The target is a DUF4065 domain-containing protein from Gordonibacter urolithinfaciens. Its site combines a helical stretch, bearing aromatic and charged side chains, with neighbouring loops.

Target sequence: MLSMIRWSQERDHGKEDSMNRRYSAREVAHHIVDLCARESEPVSNLQLQKILYFVQQQYARETGGLLFDDSFEAWQYGPVQPGVYREYASLGGAKIRKVYGGSALASDATASCVVDSVTRRWRSQNPWRLVDATHVKGSPWDRTYRGGLGNHHVIDNAYFLDNAAV

Starting design, a 69-residue minibinder: MPPPSPPDRPRSEALERLLRALIREFAAARTPEARREIEEQFYEVLEPLPDLEVAFPLYDEFKAVEDAR

Here is the predicted structure of the unmutated complex.
Amino acid sequence: MLSMIRWSQERDHGKEDSMNRRYSAREVAHHIVDLCARESEPVSNLQLQKILYFVQQQYARETGGLLFDDSFEAWQYGPVQPGVYREYASLGGAKIRKVYGGSALASDATASCVVDSVTRRWRSQNPWRLVDATHVKGSPWDRTYRGGLGNHHVIDNAYFLDNAAV
Amino acid sequence: MPPPSPPDRPRSEALERLLRALIREFAAARTPEARREIEEQFYEVLEPLPDLEVAFPLYDEFKAVEDAR
């Protein structure tokens, strides 16, 4: 009885759904690709990887949590989520024109707002400027890559939660 | 005007030659304004290269010149 009542009262605070519902990196990537294709501003795999990284950074800054638990790796040309990378690798540098017609994020206003705003801000930039932007000193990528010593190492998700410099 | 490409040469070879020339001009540039203009041109030319196996080494060469300063 008491634990049920307490659990129900905690639910009535109305903030638990905004406290970092987790998705897969693939679900977020599909949302980005679908948005960009439908808005006639498709992105390449290179752009997608950097936008995913910027999304995770911005979501952590706004909410204190992670949008997805799937880890990035620190590659020479910036962060890469390996599962998402492999899905689009056959396209090389070409734009991804896939339309999925739906999104796991559709009913999550906080997640959708962050993803959409970051995507629209960065997709119009030169893709190689996105690569440069991920190389900022003190960033999760930089802390992991360490001038090549950490090439292909997993970026610790905790770095997204404590990296105020970016 | 670029020289005529042979019928079997891809357009990316012409872009690759331009990118290498821009790297050399960047290395020789003496003012921040000139370097910024060349950097902008470099990224604009690099962007349409669909073959990342070609684009990545050129990006590396550019960054190596930039870092040497």

The target's helical stretch presents P127, W128, R129, V131, D132 and H135, while its loops contribute Q76, Y77, G93 and N126. All structures and binding effects here are computed predictions, not experimental findings. Each mutant is compared with the parent, the best design so far.

## Mutant 1: A55->L

With A55->L, the binder's predicted grip loosens. A55, in helix 3, rests against target W128, and the mutant has no reliable pose. Leucine is probably too bulky for this space.

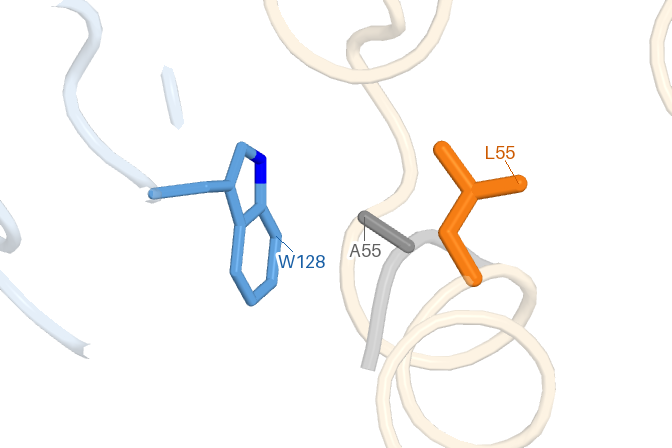
Binder A55->L beside target W128, with the old side chain gray, the new one orange and target residues blue. These views use one predicted model apiece and draw its polar contacts as dashes; a bond that most other predictions lack is treated as absent in the text.

## Mutant 2: Y43->H

After Y43->H, affinity will probably decrease. Y43, in helix 2, lies against target W128 and R129 and hydrogen-bonds to D132 and, through a backbone interaction, N126. The mutant cannot be placed with confidence; the shorter, more polar histidine may be unable to span these partners.

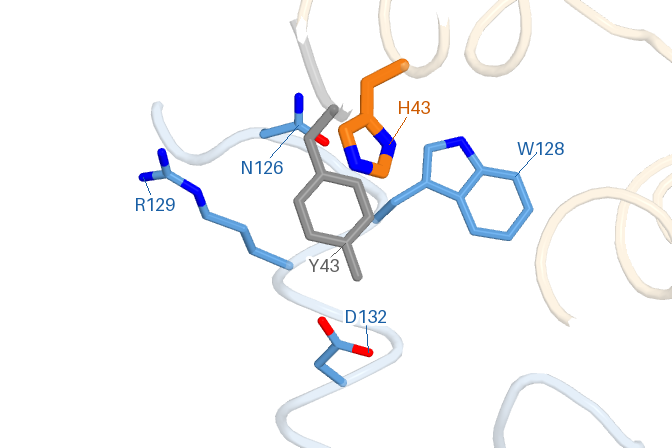
Y43->H with target N126, W128, R129 and D132.

## Mutant 3: E39->D and A55->V

After E39->D and A55->V, the binder is predicted to hold on about as tightly as the parent, which is retained. In helix 2, D39 keeps the salt bridge to target R129 but loses both the packing against it and the unfavorable closeness to D132. V55 still touches W128, and binder Y43 gains contact with D132. Valine seems to fit where leucine does not, though the two changes could offset each other.

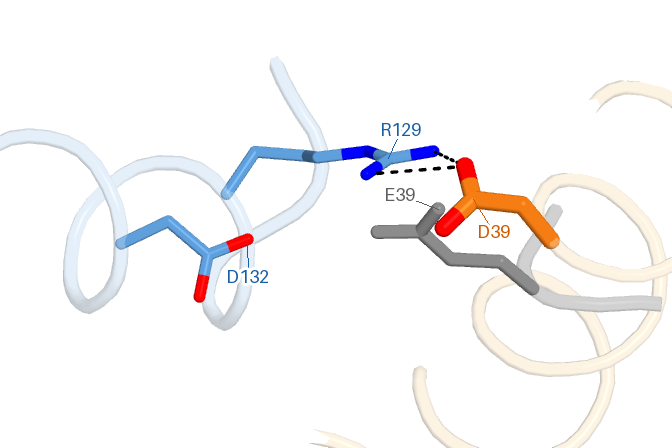
E39->D with target R129 and D132.

## Mutant 4: Y59->L and K63->R

For Y59->L with K63->R, the predicted verdict is an impaired binder. In the parent's helix 3, Y59 contacts target Y77, W128 and V131 and hydrogen-bonds to D132, which also pairs with binder K63. No dependable pose emerges. Arginine conserves the charge whereas leucine lacks both ring and hydroxyl, so Y59->L is the likelier cause, though it is not isolated.

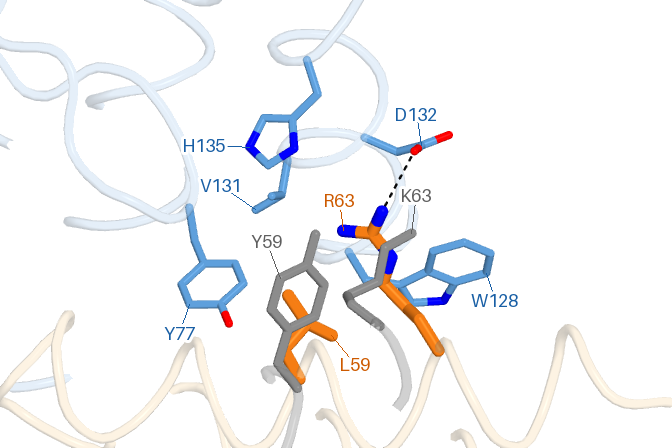
Y59->L and K63->R with target Y77, W128, V131, D132 and H135.

## Mutant 5: L46->Y

The L46->Y mutant is expected to bind more weakly than the parent. Binder L46, in helix 2, nestles against target W128. With tyrosine the placement becomes uncertain, suggesting that a large ring with a polar tip fits poorly here.

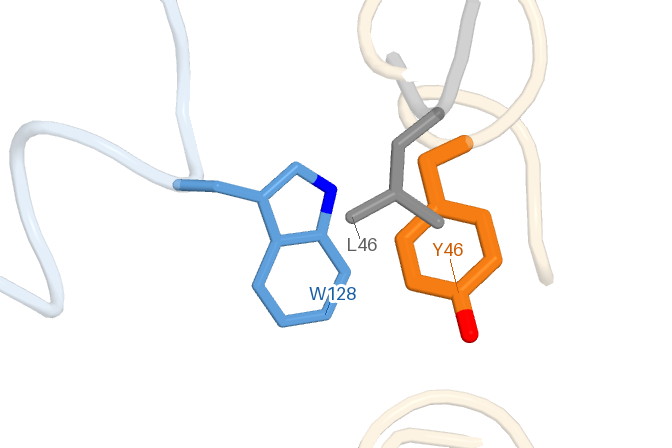
Binder L46->Y beside target W128.

## Mutant 6: Y59->Q and D60->N

Together, Y59->Q and D60->N reduce predicted binding. Glutamine gives up the aromatic surface facing target Y77, W128 and V131. Asparagine removes the charge from D60, a helix 3 residue that hydrogen-bonds to target Q76 and Y77. Either loss could explain why no convincing complex is found.

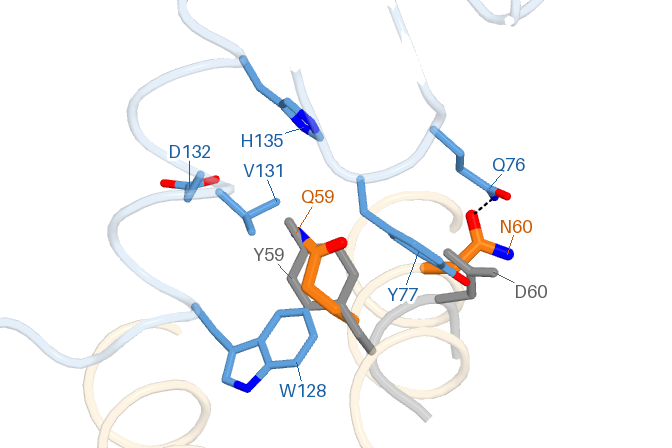
Y59->Q and D60->N with target Q76, Y77, W128, V131 and D132.

## Mutant 7: E40->D and P50->L

With E40->D and P50->L, the modelled grip tightens. E40, in helix 2, only grazes target R129, whereas D40 forms a salt bridge with it. In the binder's loop, P50 brushes target G93, and L50 makes no lasting contact. The new charge pair is a plausible source of the gain, but the changes are not separated. Both are carried forward.

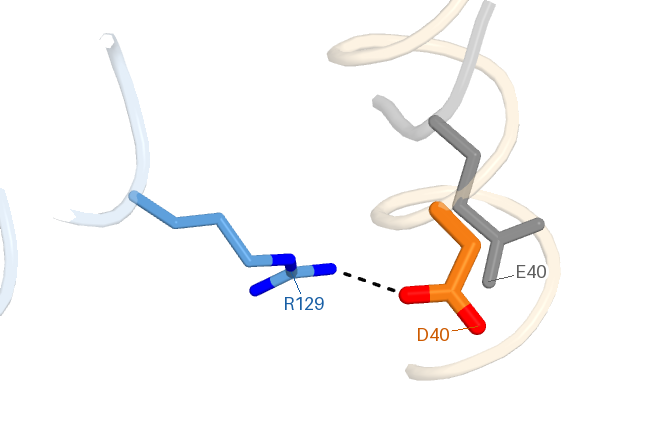
E40->D with target R129.

## Mutant 8: E39->K

After E39->K, affinity will probably increase greatly. E39 pairs with target R129 but sits near the like-charged D132. Lysine reverses this, bridging to D132 while lying near R129. The trade may pay because binder D40 already engages R129, so each target charge now has a partner on helix 2. This mutant becomes the parent.

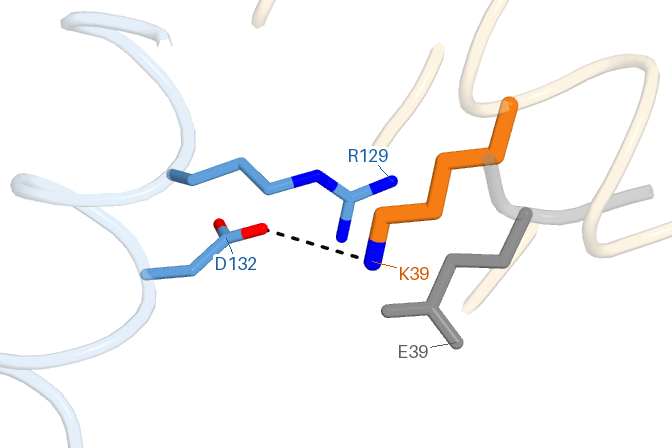
E39->K with target R129 and D132.

## Mutant 9: A34->E and F56->Y

After A34->E and F56->Y, the binder is predicted to hold on more loosely than the parent. Position 34, in helix 2, has no stable target contact in either form. In helix 3, Y56 lies against target Y77 and W128 just as F56 does, and binder L50 gains contact with P127 and W128. These contacts do not explain the decline.

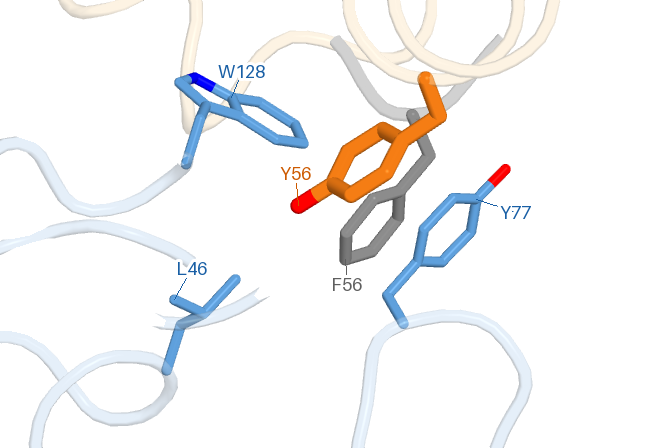
F56->Y with target L46, Y77 and W128.

## Mutant 10: L52->F

For L52->F, the computed verdict is an impaired binder. L52, in helix 3, touches target G93; phenylalanine keeps that contact and also reaches target L46. The added contact brings no benefit, perhaps because the rigid ring sits awkwardly against the target's loop.

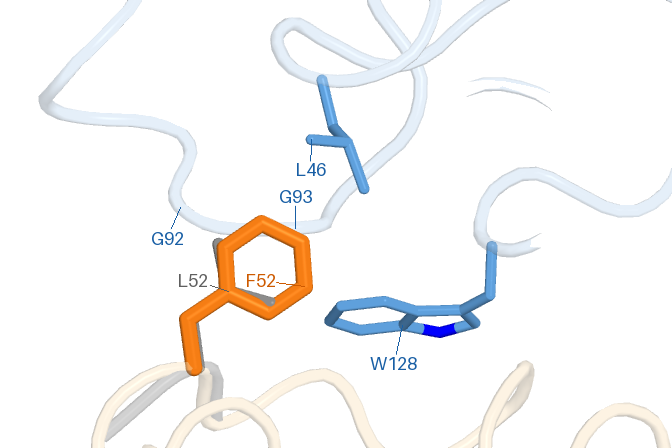
L52->F with target L46, G92, G93 and W128.

## Mutant 11: F56->Y and K63->M

The mutant with F56->Y and K63->M is expected to bind far more weakly than the parent. Y56 preserves the contacts with target Y77 and W128, but uncharged M63 scarcely reaches D132. Losing the K63 salt bridge is the most evident explanation, although both changes may contribute.

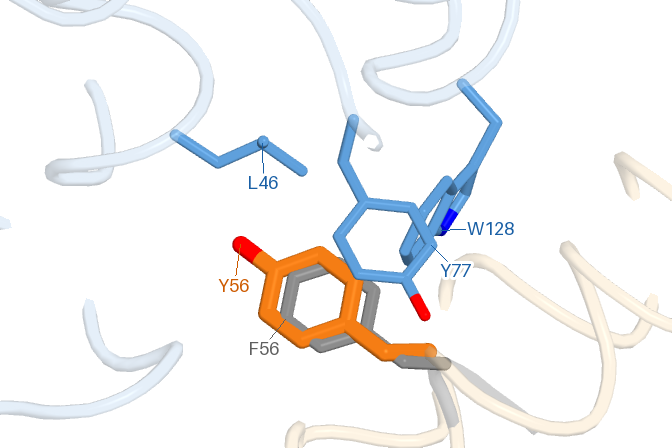
F56->Y with target L46, Y77 and W128.

## Mutant 12: L52->M and F56->Y

Combining L52->M and F56->Y reduces predicted binding. Flexible M52 loses contact with target G93, while Y56 keeps its aromatic neighbours. The binder's loop appears to adjust, with D51 meeting G93 and L50 meeting P127 and W128, but this apparently does not compensate.

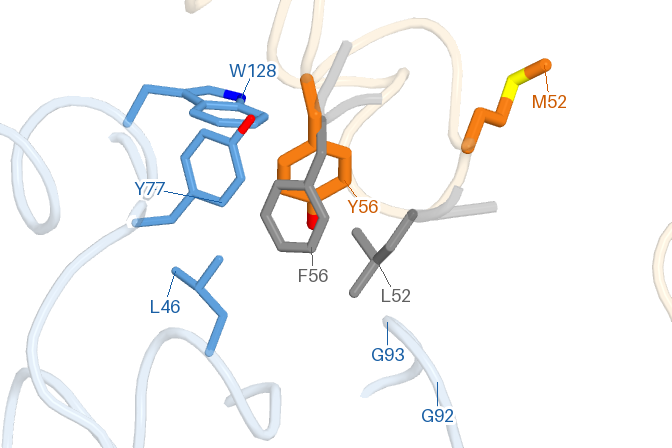
F56->Y and L52->M with target L46, Y77, G92, G93 and W128.

## Mutant 13: P2->I and L49->I

With P2->I and L49->I, the predicted grip tightens. Neither loop position touches the target steadily, before or after, so direct contacts do not account for the gain. An effect on the binder's shape or seating is possible. Both changes enter the parent.

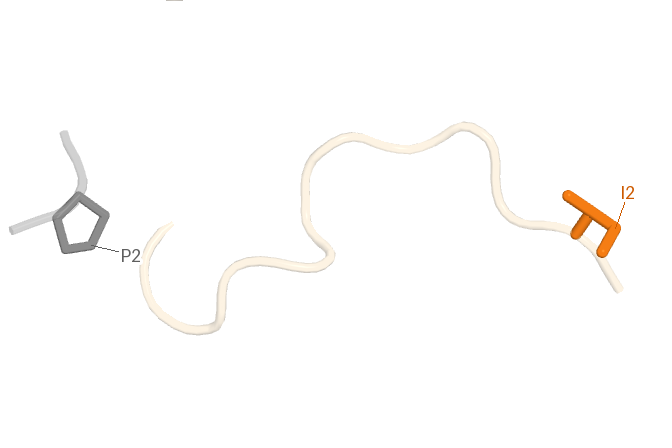
P2->I, with the old binder laid onto the new pose and no target residue close enough to draw.

## Mutant 14: R11->Q

After R11->Q, affinity will probably stay put. Position 11, in helix 1, makes no persistent target contact with either side chain, so its charge seems to matter little. The parent keeps R11.

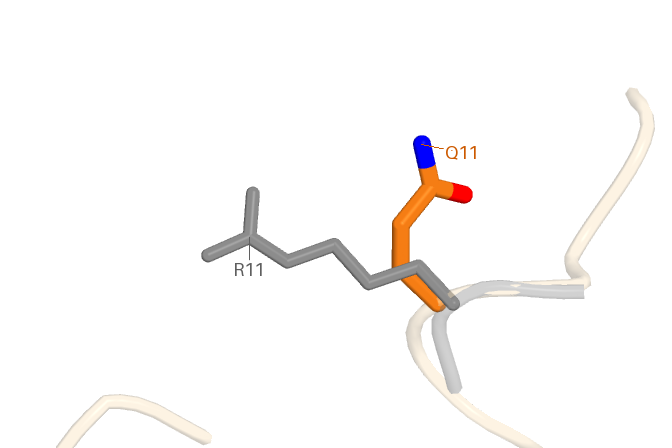
R11->Q, with no target residue close enough to draw.

## Mutant 15: Y43->F and L52->I

After Y43->F and L52->I, the binder is predicted to hold on far more loosely. F43 keeps the backbone hydrogen bond to target N126 and the packing on W128, R129 and D132. It no longer packs against N126 and, lacking a hydroxyl, cannot hydrogen-bond to D132. L52 touches W128 in this parent, and I52 loses that contact. Either change, or both, could be responsible.

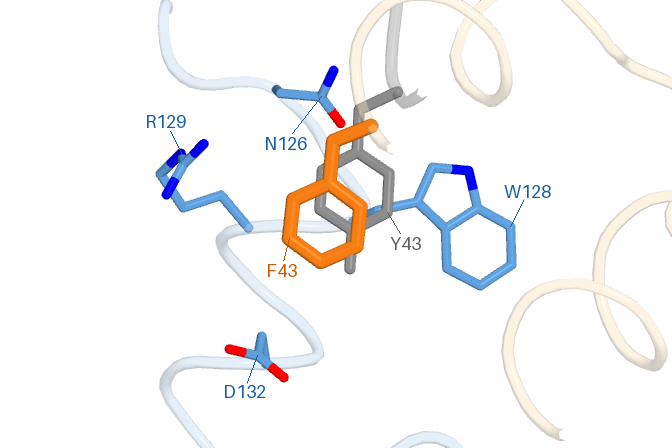
Y43->F with target N126, W128, R129 and D132.

## Mutant 16: F56->Y

The F56->Y mutant is predicted to bind about as well as the parent, which keeps F56. Both rings lie against target Y77 and W128, and the hydroxyl adds no hydrogen bond to the target. This suggests that the accompanying changes drive the losses in mutants 9, 11 and 12, although those have a different parent.

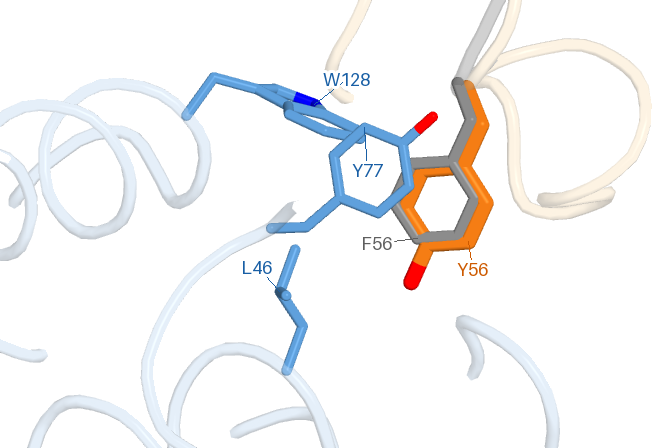
F56->Y with target L46, Y77 and W128.

## What the target wants

The best design is mutant 13, which carries P2->I, E39->K, E40->D, L49->I and P50->L. It has a confidently modelled interface and is predicted to bind far better than the start.

Final design: MIPPSPPDRPRSEALERLLRALIREFAAARTPEARREIKDQFYEVLEPILDLEVAFPLYDEFKAVEDAR

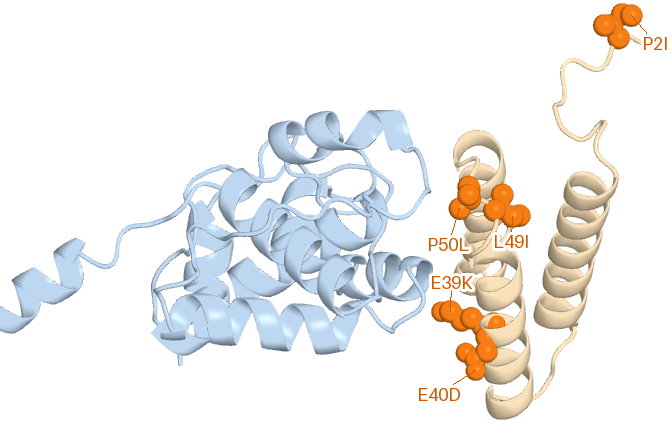
The final complex, with the target pale blue, the binder pale orange and side chains that differ from the start as orange spheres.

The predictions favor a closely fitted nonpolar surround for target W128, built from binder Y43, L46, L52, A55, F56 and Y59. Leucine suits positions 46 and 52, position 55 needs a small side chain, and position 56 accepts phenylalanine or tyrosine. Tyrosine is favored at 43 and 59, where it supplies both a packing ring and a hydrogen bond to target D132.

Around this core, the predictions favor complementary charges: binder K39 and K63 for target D132, and binder D40 for target R129. At the edges, binder E47 hydrogen-bonds to target N126, and binder D60 to target Q76 and Y77. The changes to avoid are added bulk at 46, 52 or 55 and, judging partly from paired changes, replacing either of those tyrosines or removing the positive charge at 63.